# Reshaping an antibody interface with the Vav SH2 domain

The target was the SH2 domain of mouse proto-oncogene Vav: WYAGPMERAGAEGILTNRSDGTYLVRQRVKDTAEFAISIKYNVEVKHIKIMTSEGLYRITEKKAFRGLLELVEFYQQNSLKDCFKSLDTTLQFPY

The starting antibody Fv, numbered sequentially along each chain, was: VH: QVQLVQSGAEVKKPGASVKVSCKAFGYTFTKHLIHWVRQAPGQGLEWVGWISPKSGKTNYAQKFQGRVTMTRDTSISTAYMELSRLRSDDTAVYYCARQNYYTGAIDIWGQGTMVTVSS VL: DIQMTQSPSSVSASVGDRVTIACRASESILNYLNWYQQRPGKAPQLLIYAASTLQSGVPSRFSGSGSGTDFTLTINSLQPEDFATYYCQQDLKDPETFGGGTKLEIK

Structure prediction before any mutation:
């Protein structure tokens, strides 16, 4: 699922023709300290910023993870609806 | 000098409501989440829910859904928990507690507020 | 919901003893396990987070171990001030849940 350095448009090119629930994690090219999840859902590709602070990774205010792998594994089992109300899906299919 | 200071003890009758306050000192109130946890006399700890002081977003334990409301006033660094339609088994000490943004753990607890529900 | 089971429910020990307290999760919580100490009449205090990381100011005689579903709090060389109730707690998933507590009594 980790795609390395990639911006939004690159992730859209990869995911547009994939099944809903197909996702990747990318490192932002403009800010290599920042990551994002890109996921195909409801004909769109959605992008979720992964906030980093002092060795923790999060996509919400509540849940902080001690690594990208832990974050991804959590959202493989738990819906992303807390980030976007319309994004009621898990990270289903790694690219 | 980081601390949470709660309002005083309350005695209520069944069917009433109670609102407990929790004032934060010595840290940026909007940076860290606030949890509410209760403890019935001689019993263990029971999670009630959390509030984000920044966004006002909440999440409640299922057994309190529909009876609990958590709010905050960022201008006075204060969180609130209101529990309605009180019954005798709501008698407990109610704690507010801070979830540290940088560690993810609950690290600071208020002194507790005793709520007694009796007829 | 993730159920947290502590054992024993109580233990009596002497000053200088080594005490272990067990905590089991009903499903894997990775290392998202915290330990709290509650002295009589006081609020809980954080001892350990992330299964094994000591909170600042906590004496080194306290240690935590485990991952997944099985966790242990160890107190080496028990002191009189360690008389308290100890709770484990998972913070991986809402609702966050606590163990039933272990009351440590000093002989």
């Amino acid at each position: 699922w980790y795609a390395g350095p990639m911006e939004r448009a690159g992730a859209e090119g990869i995911l547009t023709n994939r099944s809903d629930g197909t996702y990747l994690v990318r490192q932002r090219v403009k800010d290599t300290a920042e990551f994002a999840i890109s996921i195909k859902y409801n004909v769109e590709v959605k992008h979720i910023k992964i906030m980093t602070s002092e060795g923790l990774y999060r996509i919400t205010e509540k849940k902080a993870f001690r690594g990208l792998l832990e974050l991804v594994e959590f959202y493989q089992q738990n819906s992303l609806k807390d980030c976007f109300k319309s994004l009621d899906t898990t990270l289903q299919f790694p690219y | 000098q980081v601390q949470l200071v709660q309002s005083g003890a309350e005695v209520k009758k069944p069917g009433a409501s109670v609102k407990v306050s929790c004032k934060a000192f010595g840290y940026t109130f909007t940076k860290h989440l606030i949890h509410w946890v209760r403890q019935a006399p001689g019993q263990g700890l029971e999670w009630v829910g959390w509030i984000s002081p920044k966004s006002g977003k909440t999440n409640y334990a299922q057994k309190f859904q529909g009876r609990v409301t958590m709010t905050r006033d960022t201008s006075i660094s204060t969180a609130y928990m209101e529990l309605s339609r009180l019954r005798s088994d709501d008698t407990a000490v109610y704690y507010c507690a801070r979830q540290n943004y940088y560690t993810g753990a609950i690290d600071i607890w208020g002194q507790g507020t005793m709520v007694t529900v009796s007829s | 919901d993730i159920q947290m089971t502590q054992s024993p429910s109580s233990v009596s020990a002497s000053v200088g003893d080594r005490v272990t307290i067990a905590c089991r999760a009903s499903e894997s919580i990775l290392n998202y396990l915290n330990w709290y100490q509650q002295r009589p009449g006081k609020a809980p205090q954080l001892l350990i987070y992330a299964a094994s990381t000591l909170q600042s100011g906590v004496p080194s005689r306290f240690s935590g171990s485990g991952s997944g579903t099985d966790f242990t709090l160890t107190i080496n060389s028990l002191q009189p001030e360690d008389f308290a109730t100890y709770y484990c707690q998972q913070d991986l998933k809402d609702p966050e849940t606590f163990g039933g507590g272990t009351k440590l009594e000093i002989k």

Every structure and binding effect described here was predicted by computation, not measured.

## The VH contacts with target E61 and K62

The first variant combined VH W50N and VH S55H. In the starting design, which served as the first baseline, VH W50 lay against target K62 and VH S55 hydrogen-bonded to target E61. The predicted effect was strongly negative. No reliable pose emerged, but asparagine may have offered the lysine too little surface, or histidine may have crowded the glutamate.

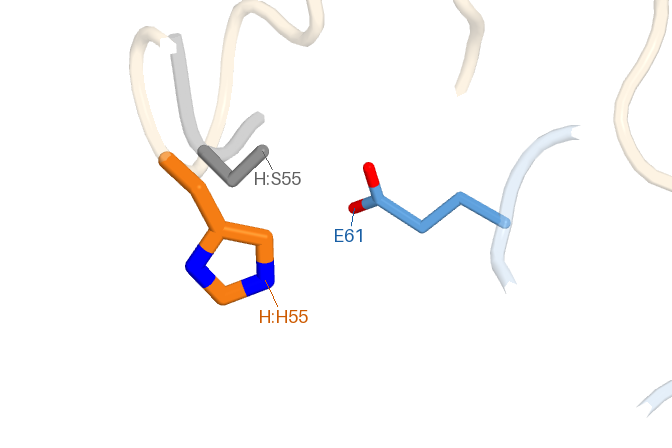
VH S55H is shown beside target E61, with the old side chain gray, the new one orange and the target blue. The close-ups each come from a single predicted structure, whose polar contacts are dashed; the text follows the consensus of the predictions, so the two can differ.

## The VL loops and the rim of the interface

Next came VL L30R and VL K93R. The leucine had no stable contact, while the lysine rested on target F74. The calculation strongly favored this variant, and it became the baseline.

VL R30 only grazed target F74, and VL R93 had no steady partner, but the pose shifted. VH K31 gained a salt bridge and VH Y102 a hydrogen bond to target E54, while VH Y101 settled against target L56. VL Y32 lost its hydrogen bond to target E70, and VL A50 left target R66. The benefit probably came from this repositioning rather than from direct arginine contacts.

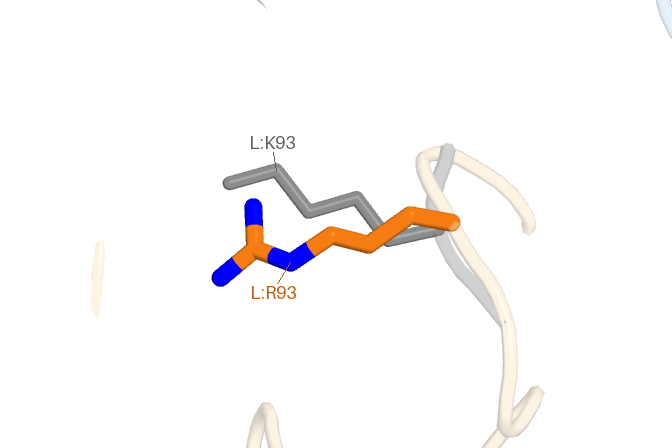
VL K93R is shown with the old binder laid onto the new pose and no target residue near enough to draw.

VH L33I altered a residue touching target E61 and K62, and its companion, VL T53A, altered one with no regular contact. The pair was predicted to be harmless but no real help, so the baseline stayed. Isoleucine kept both contacts and alanine made none, as might be expected when one change preserves size and hydrophobicity and the other lies off the contact surface.

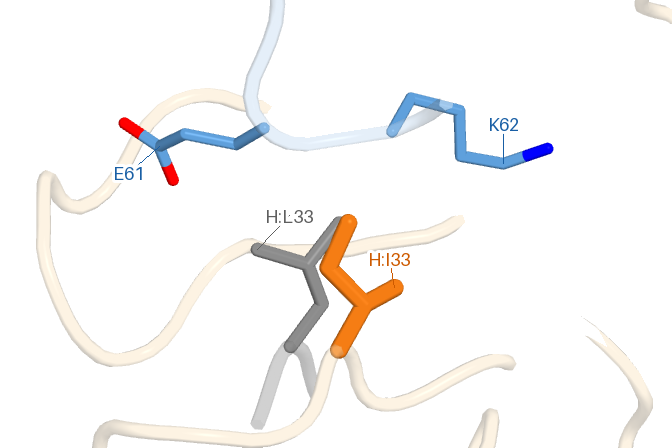
VH L33I is shown with target E61 and K62.

The following variant carried VL R30F and VL N31K. In the baseline, the arginine brushed target F74 and the asparagine had no lasting contact. This design was superior by the score, and both changes were carried forward. VL F30 lay against target Q77, while VL K31 found no steady partner. A flat ring can cover a glutamine side chain, which may explain the gain, although neither change was tested alone.

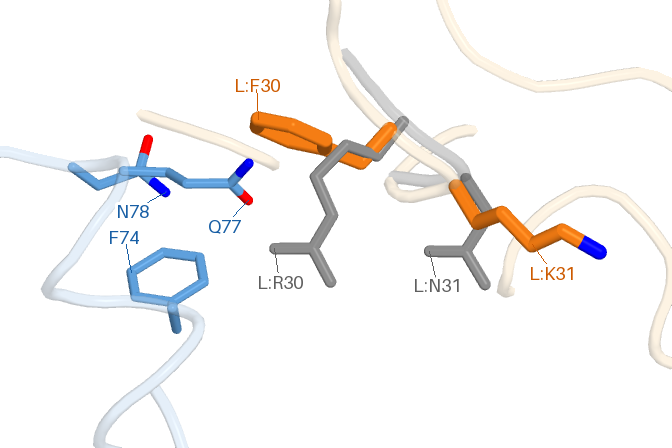
VL R30F and VL N31K are shown with target F74, Q77 and N78.

VH S55R and VL Y32L replaced a serine hydrogen-bonded to target E61 and a tyrosine resting on target F74. They were predicted to be very harmful and were dropped. Arginine touched target E61 but formed neither a hydrogen bond nor a salt bridge, and leucine only skimmed target K63 and F74. Opposite charges need suitable geometry to pair, and the short hydroxyl perhaps fitted better. The lost aromatic packing could also have contributed.

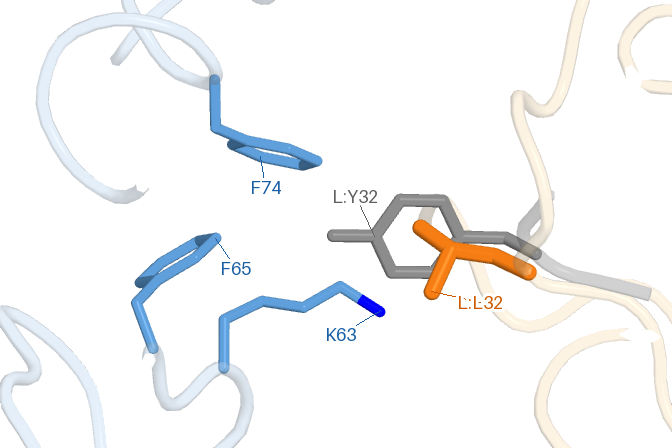
VL Y32L is shown with target K63, F65 and F74.

## The CDR3 loops and their neighbors

VH Y102R was tried with VL D94A. The tyrosine both touched and hydrogen-bonded to target E54, and the aspartate formed a salt bridge with target K62. By the score, the variant was far inferior to the baseline.

Arginine made a salt bridge with target E54, bonded to its backbone and lay against target L56. VH Q99 also gained a hydrogen bond to target K62, but VL A94 had no stable contact. The new interactions apparently could not compensate for losing the aspartate, the aromatic ring or both.

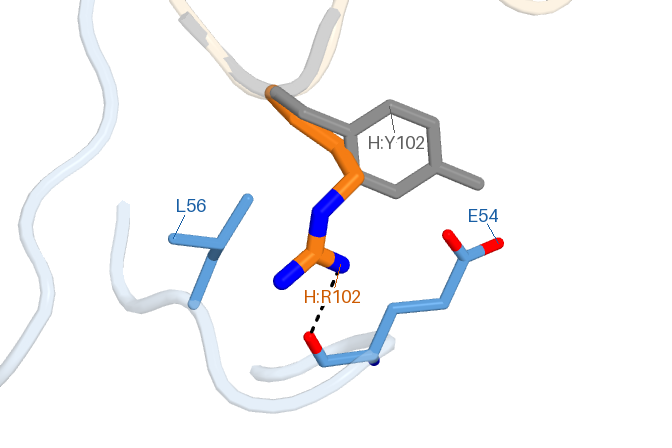
VH Y102R is shown with target E54 and L56.

From the same baseline, VH Y102R was paired with VL D94G, again replacing partners of target E54 and K62. The calculation strongly disfavored this version too. The arginine and VH Q99 repeated their new contacts, and glycine made none. Neither alanine nor glycine can balance a lysine's charge, so the missing salt bridge was a plausible shared cost.

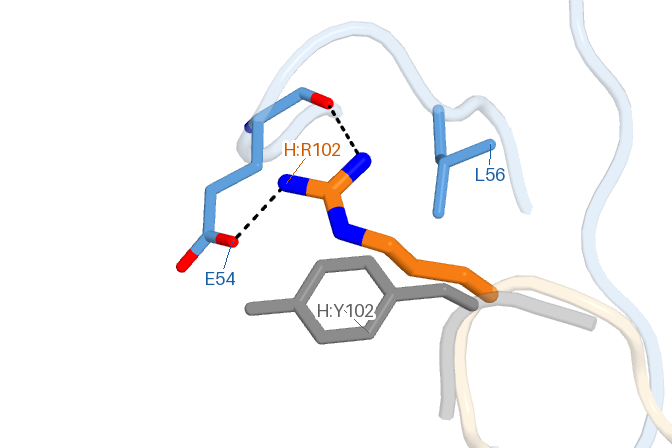
VH Y102R, here from the variant with VL D94G, is shown with target E54 and L56.

Another variant joined VH H35Y to VL L92S. The histidine just reached target K62, while the leucine leaned on target F74 and bonded through its backbone to target K63. The predicted effect was large and negative, leaving the baseline in place.

VH Y35 hydrogen-bonded to target K62, as did VL R93 to target N78, but VL S92 only grazed target K63, F74 and N78. VH L33 lost target E61, VH Q99 lost the backbone of target K62, and VL F30 lost target Q77. Adding bulk in one place and removing it in another may have unsettled the surrounding fit.

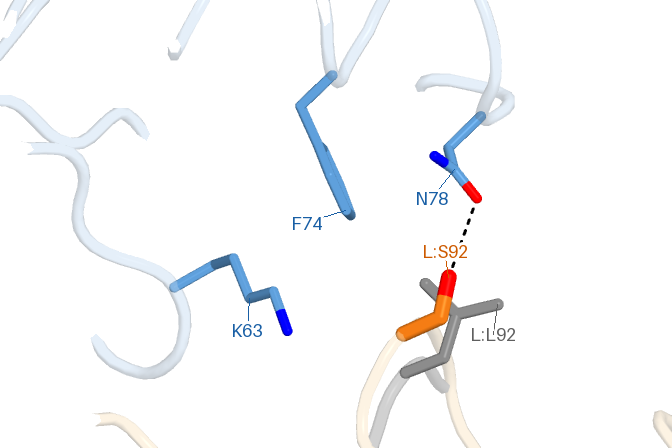
VL L92S is shown with target K63, F74 and N78.

VH Y101K and VL E96L came next. The tyrosine covered target L56 and R58 and bonded to the latter through its backbone, while the glutamate paired with target K62. The variant was heavily disfavored by the calculation and was set aside. No trustworthy pose was available to explain this. Lysine might have been repelled by target R58, and leucine could not supply the charge that had complemented target K62.

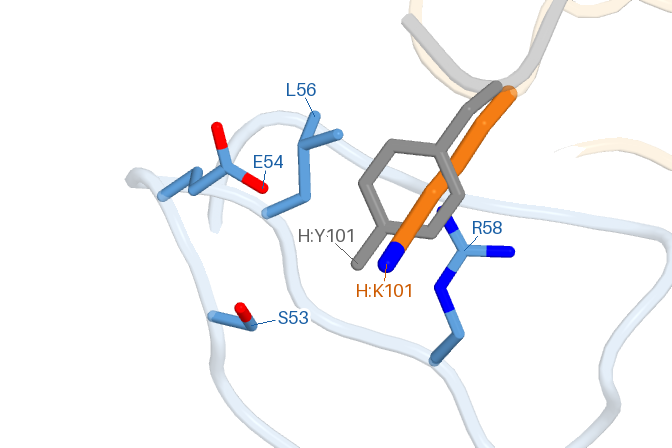
VH Y101K is shown on the baseline pose with target S53, E54, L56 and R58.

VH S52N and VH Y102W enlarged two residues that hydrogen-bonded to target E61 and E54, respectively. Together they were predicted to be very harmful, and neither was kept. The binding geometry was uncertain, so crowding or misplaced hydrogen-bonding groups remained only possible causes.

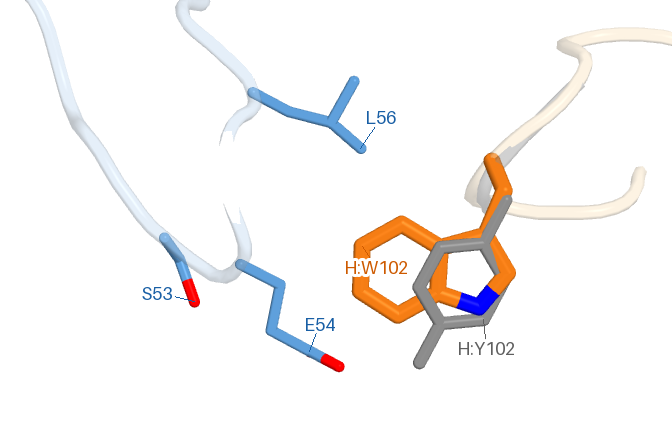
VH Y102W is shown on the baseline pose with target S53, E54 and L56.

VH Y102R then appeared with VL R93V, replacing the tyrosine on target E54 and an arginine that lightly touched target N78 in the baseline. The result was inferior by the score and was not adopted.

VH R102 again engaged target E54 and L56, while valine had no steady contact. VH Y101 gained a hydrogen bond to target E54 but stopped packing against target R58. The penalty was smaller than when VH Y102R accompanied a change at VL D94, which suggested that the aspartate mattered.

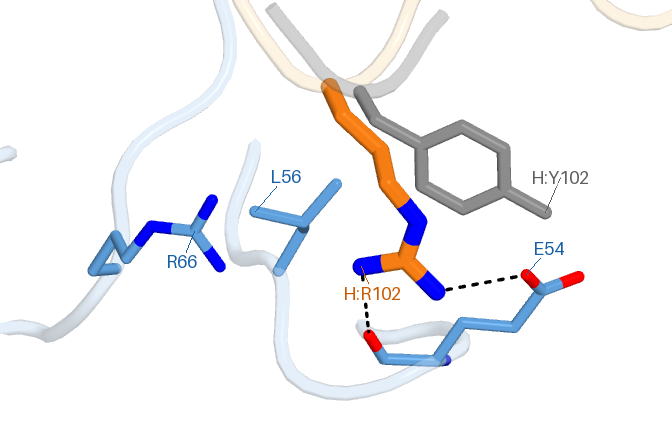
VH Y102R is shown with target E54, L56 and R66.

With VH Y101E and VL L92W, the changes fell on the tyrosine covering target L56 and R58 and the leucine contacting target K63 and F74. The calculation strongly disfavored the pair, and the baseline held.

Both positions kept their backbone hydrogen bonds. Tryptophan spread across target F65, E70 and F74, VL Y32 reached target F65 and R66, and VH T103 bonded to target R66. However, glutamate lacked the tyrosine's packing, VH K31 and Y102 lost their bonds to target E54, and VL F30 left target Q77. Gains on one patch seemed to come at the expense of more valuable contacts elsewhere.

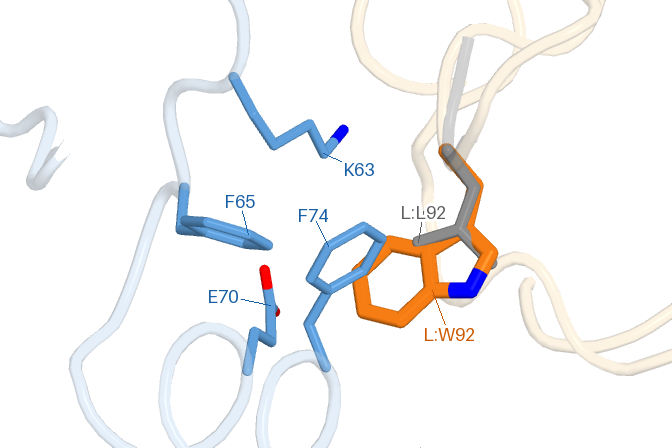
VL L92W is shown with target K63, F65, E70 and F74, with the old binder laid onto the new pose.

## The polar contacts around target E61, K62 and K63

VL R93L and VL D94N removed two adjacent charges, one grazing target N78 and the other paired with target K62. Their predicted effect was sharply negative, so both were discarded. No dependable pose was found. Asparagine resembles aspartate in shape but is neutral, so the result was consistent with a need for negative charge at VL position 94.

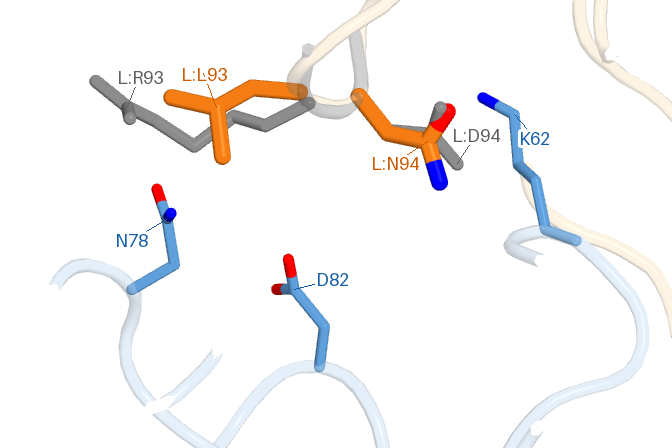
VL R93L and VL D94N are shown on the baseline pose with target K62, N78 and D82.

VH S52T was combined with VL D91Y. The serine hydrogen-bonded to target E61, and the aspartate's backbone to target K63. The score placed this variant far below the baseline, and its contacts could not be modelled with confidence. Threonine's extra methyl group or the much larger tyrosine may have distorted a loop, since even a backbone contact depends on the side chain fitting.

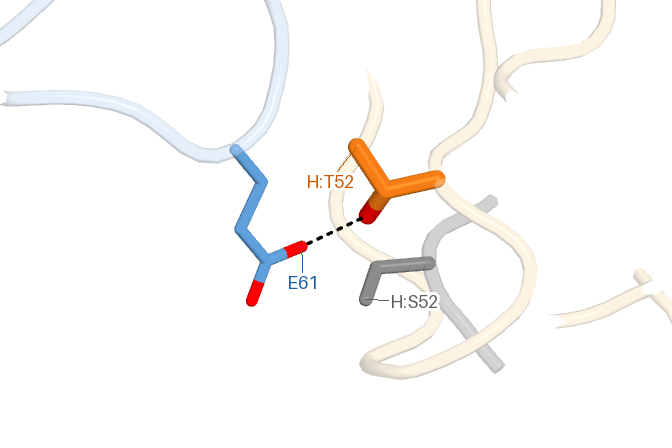
VH S52T is shown with target E61.

VH K31R and VH S52G changed a lysine salt-bridged to target E54 and the serine bonded to target E61. The combination was predicted to be very harmful and was not retained. Arginine preserved the salt bridge and VH Y101 gained a hydrogen bond to target R58, but glycine scarcely reached target E61. The lost serine was the likelier cause, given that variants with asparagine or threonine there had also fared poorly.

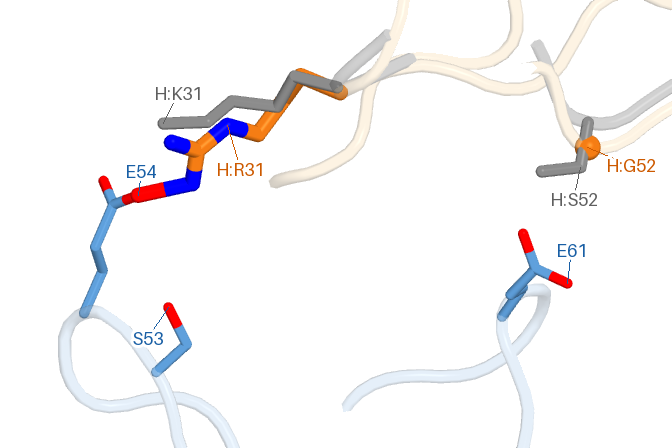
VH K31R and VH S52G are shown with target S53, E54 and E61.

## The interface as a whole

The best design carried VL L30F, N31K and K93R, with VH unchanged. It was far superior to the start by the score, and its interface was predicted with confidence.

Its sequence was: VH: QVQLVQSGAEVKKPGASVKVSCKAFGYTFTKHLIHWVRQAPGQGLEWVGWISPKSGKTNYAQKFQGRVTMTRDTSISTAYMELSRLRSDDTAVYYCARQNYYTGAIDIWGQGTMVTVSS VL: DIQMTQSPSSVSASVGDRVTIACRASESIFKYLNWYQQRPGKAPQLLIYAASTLQSGVPSRFSGSGSGTDFTLTINSLQPEDFATYYCQQDLRDPETFGGGTKLEIK

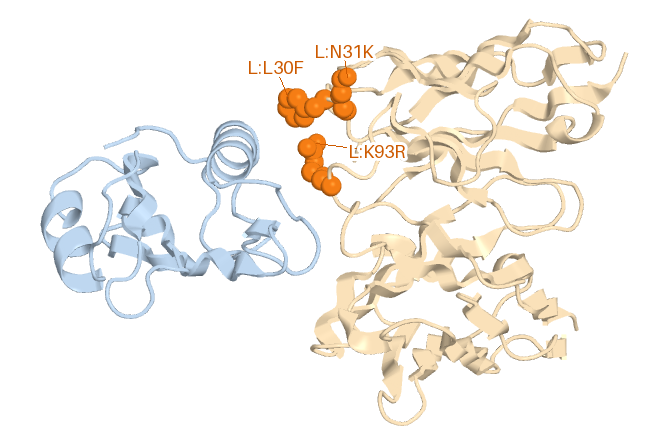
The whole final complex is shown with the target pale blue, the binder pale orange and the side chains that differ from the start as orange spheres.

Because changes always came in pairs, the preferences at single positions were inferred. The predictions favored surrounding target K62 with acidic side chains at VL 94 and 96, an aromatic ring at VH 50, leucine or isoleucine at VH 33, and a hydrogen bond from VH Q99 to its backbone. Target E61 was best served by serines at VH 52 and 55, and target K63 by the backbones of VL D91 and L92.

Around target E54, L56 and R58, the calculation favored a positive charge at VH 31 and tyrosines at VH 101 and 102. Near target F74 and Q77, it favored aromatic rings at VL 30 and 32 and a medium-sized hydrophobic residue at VL 92.

Room for predicted improvement lay at the VL rim. The predictions argued against neutralizing the partners of target K62, resizing the serines beside target E61, or trading packed aromatic rings for charges, even where a new salt bridge could form.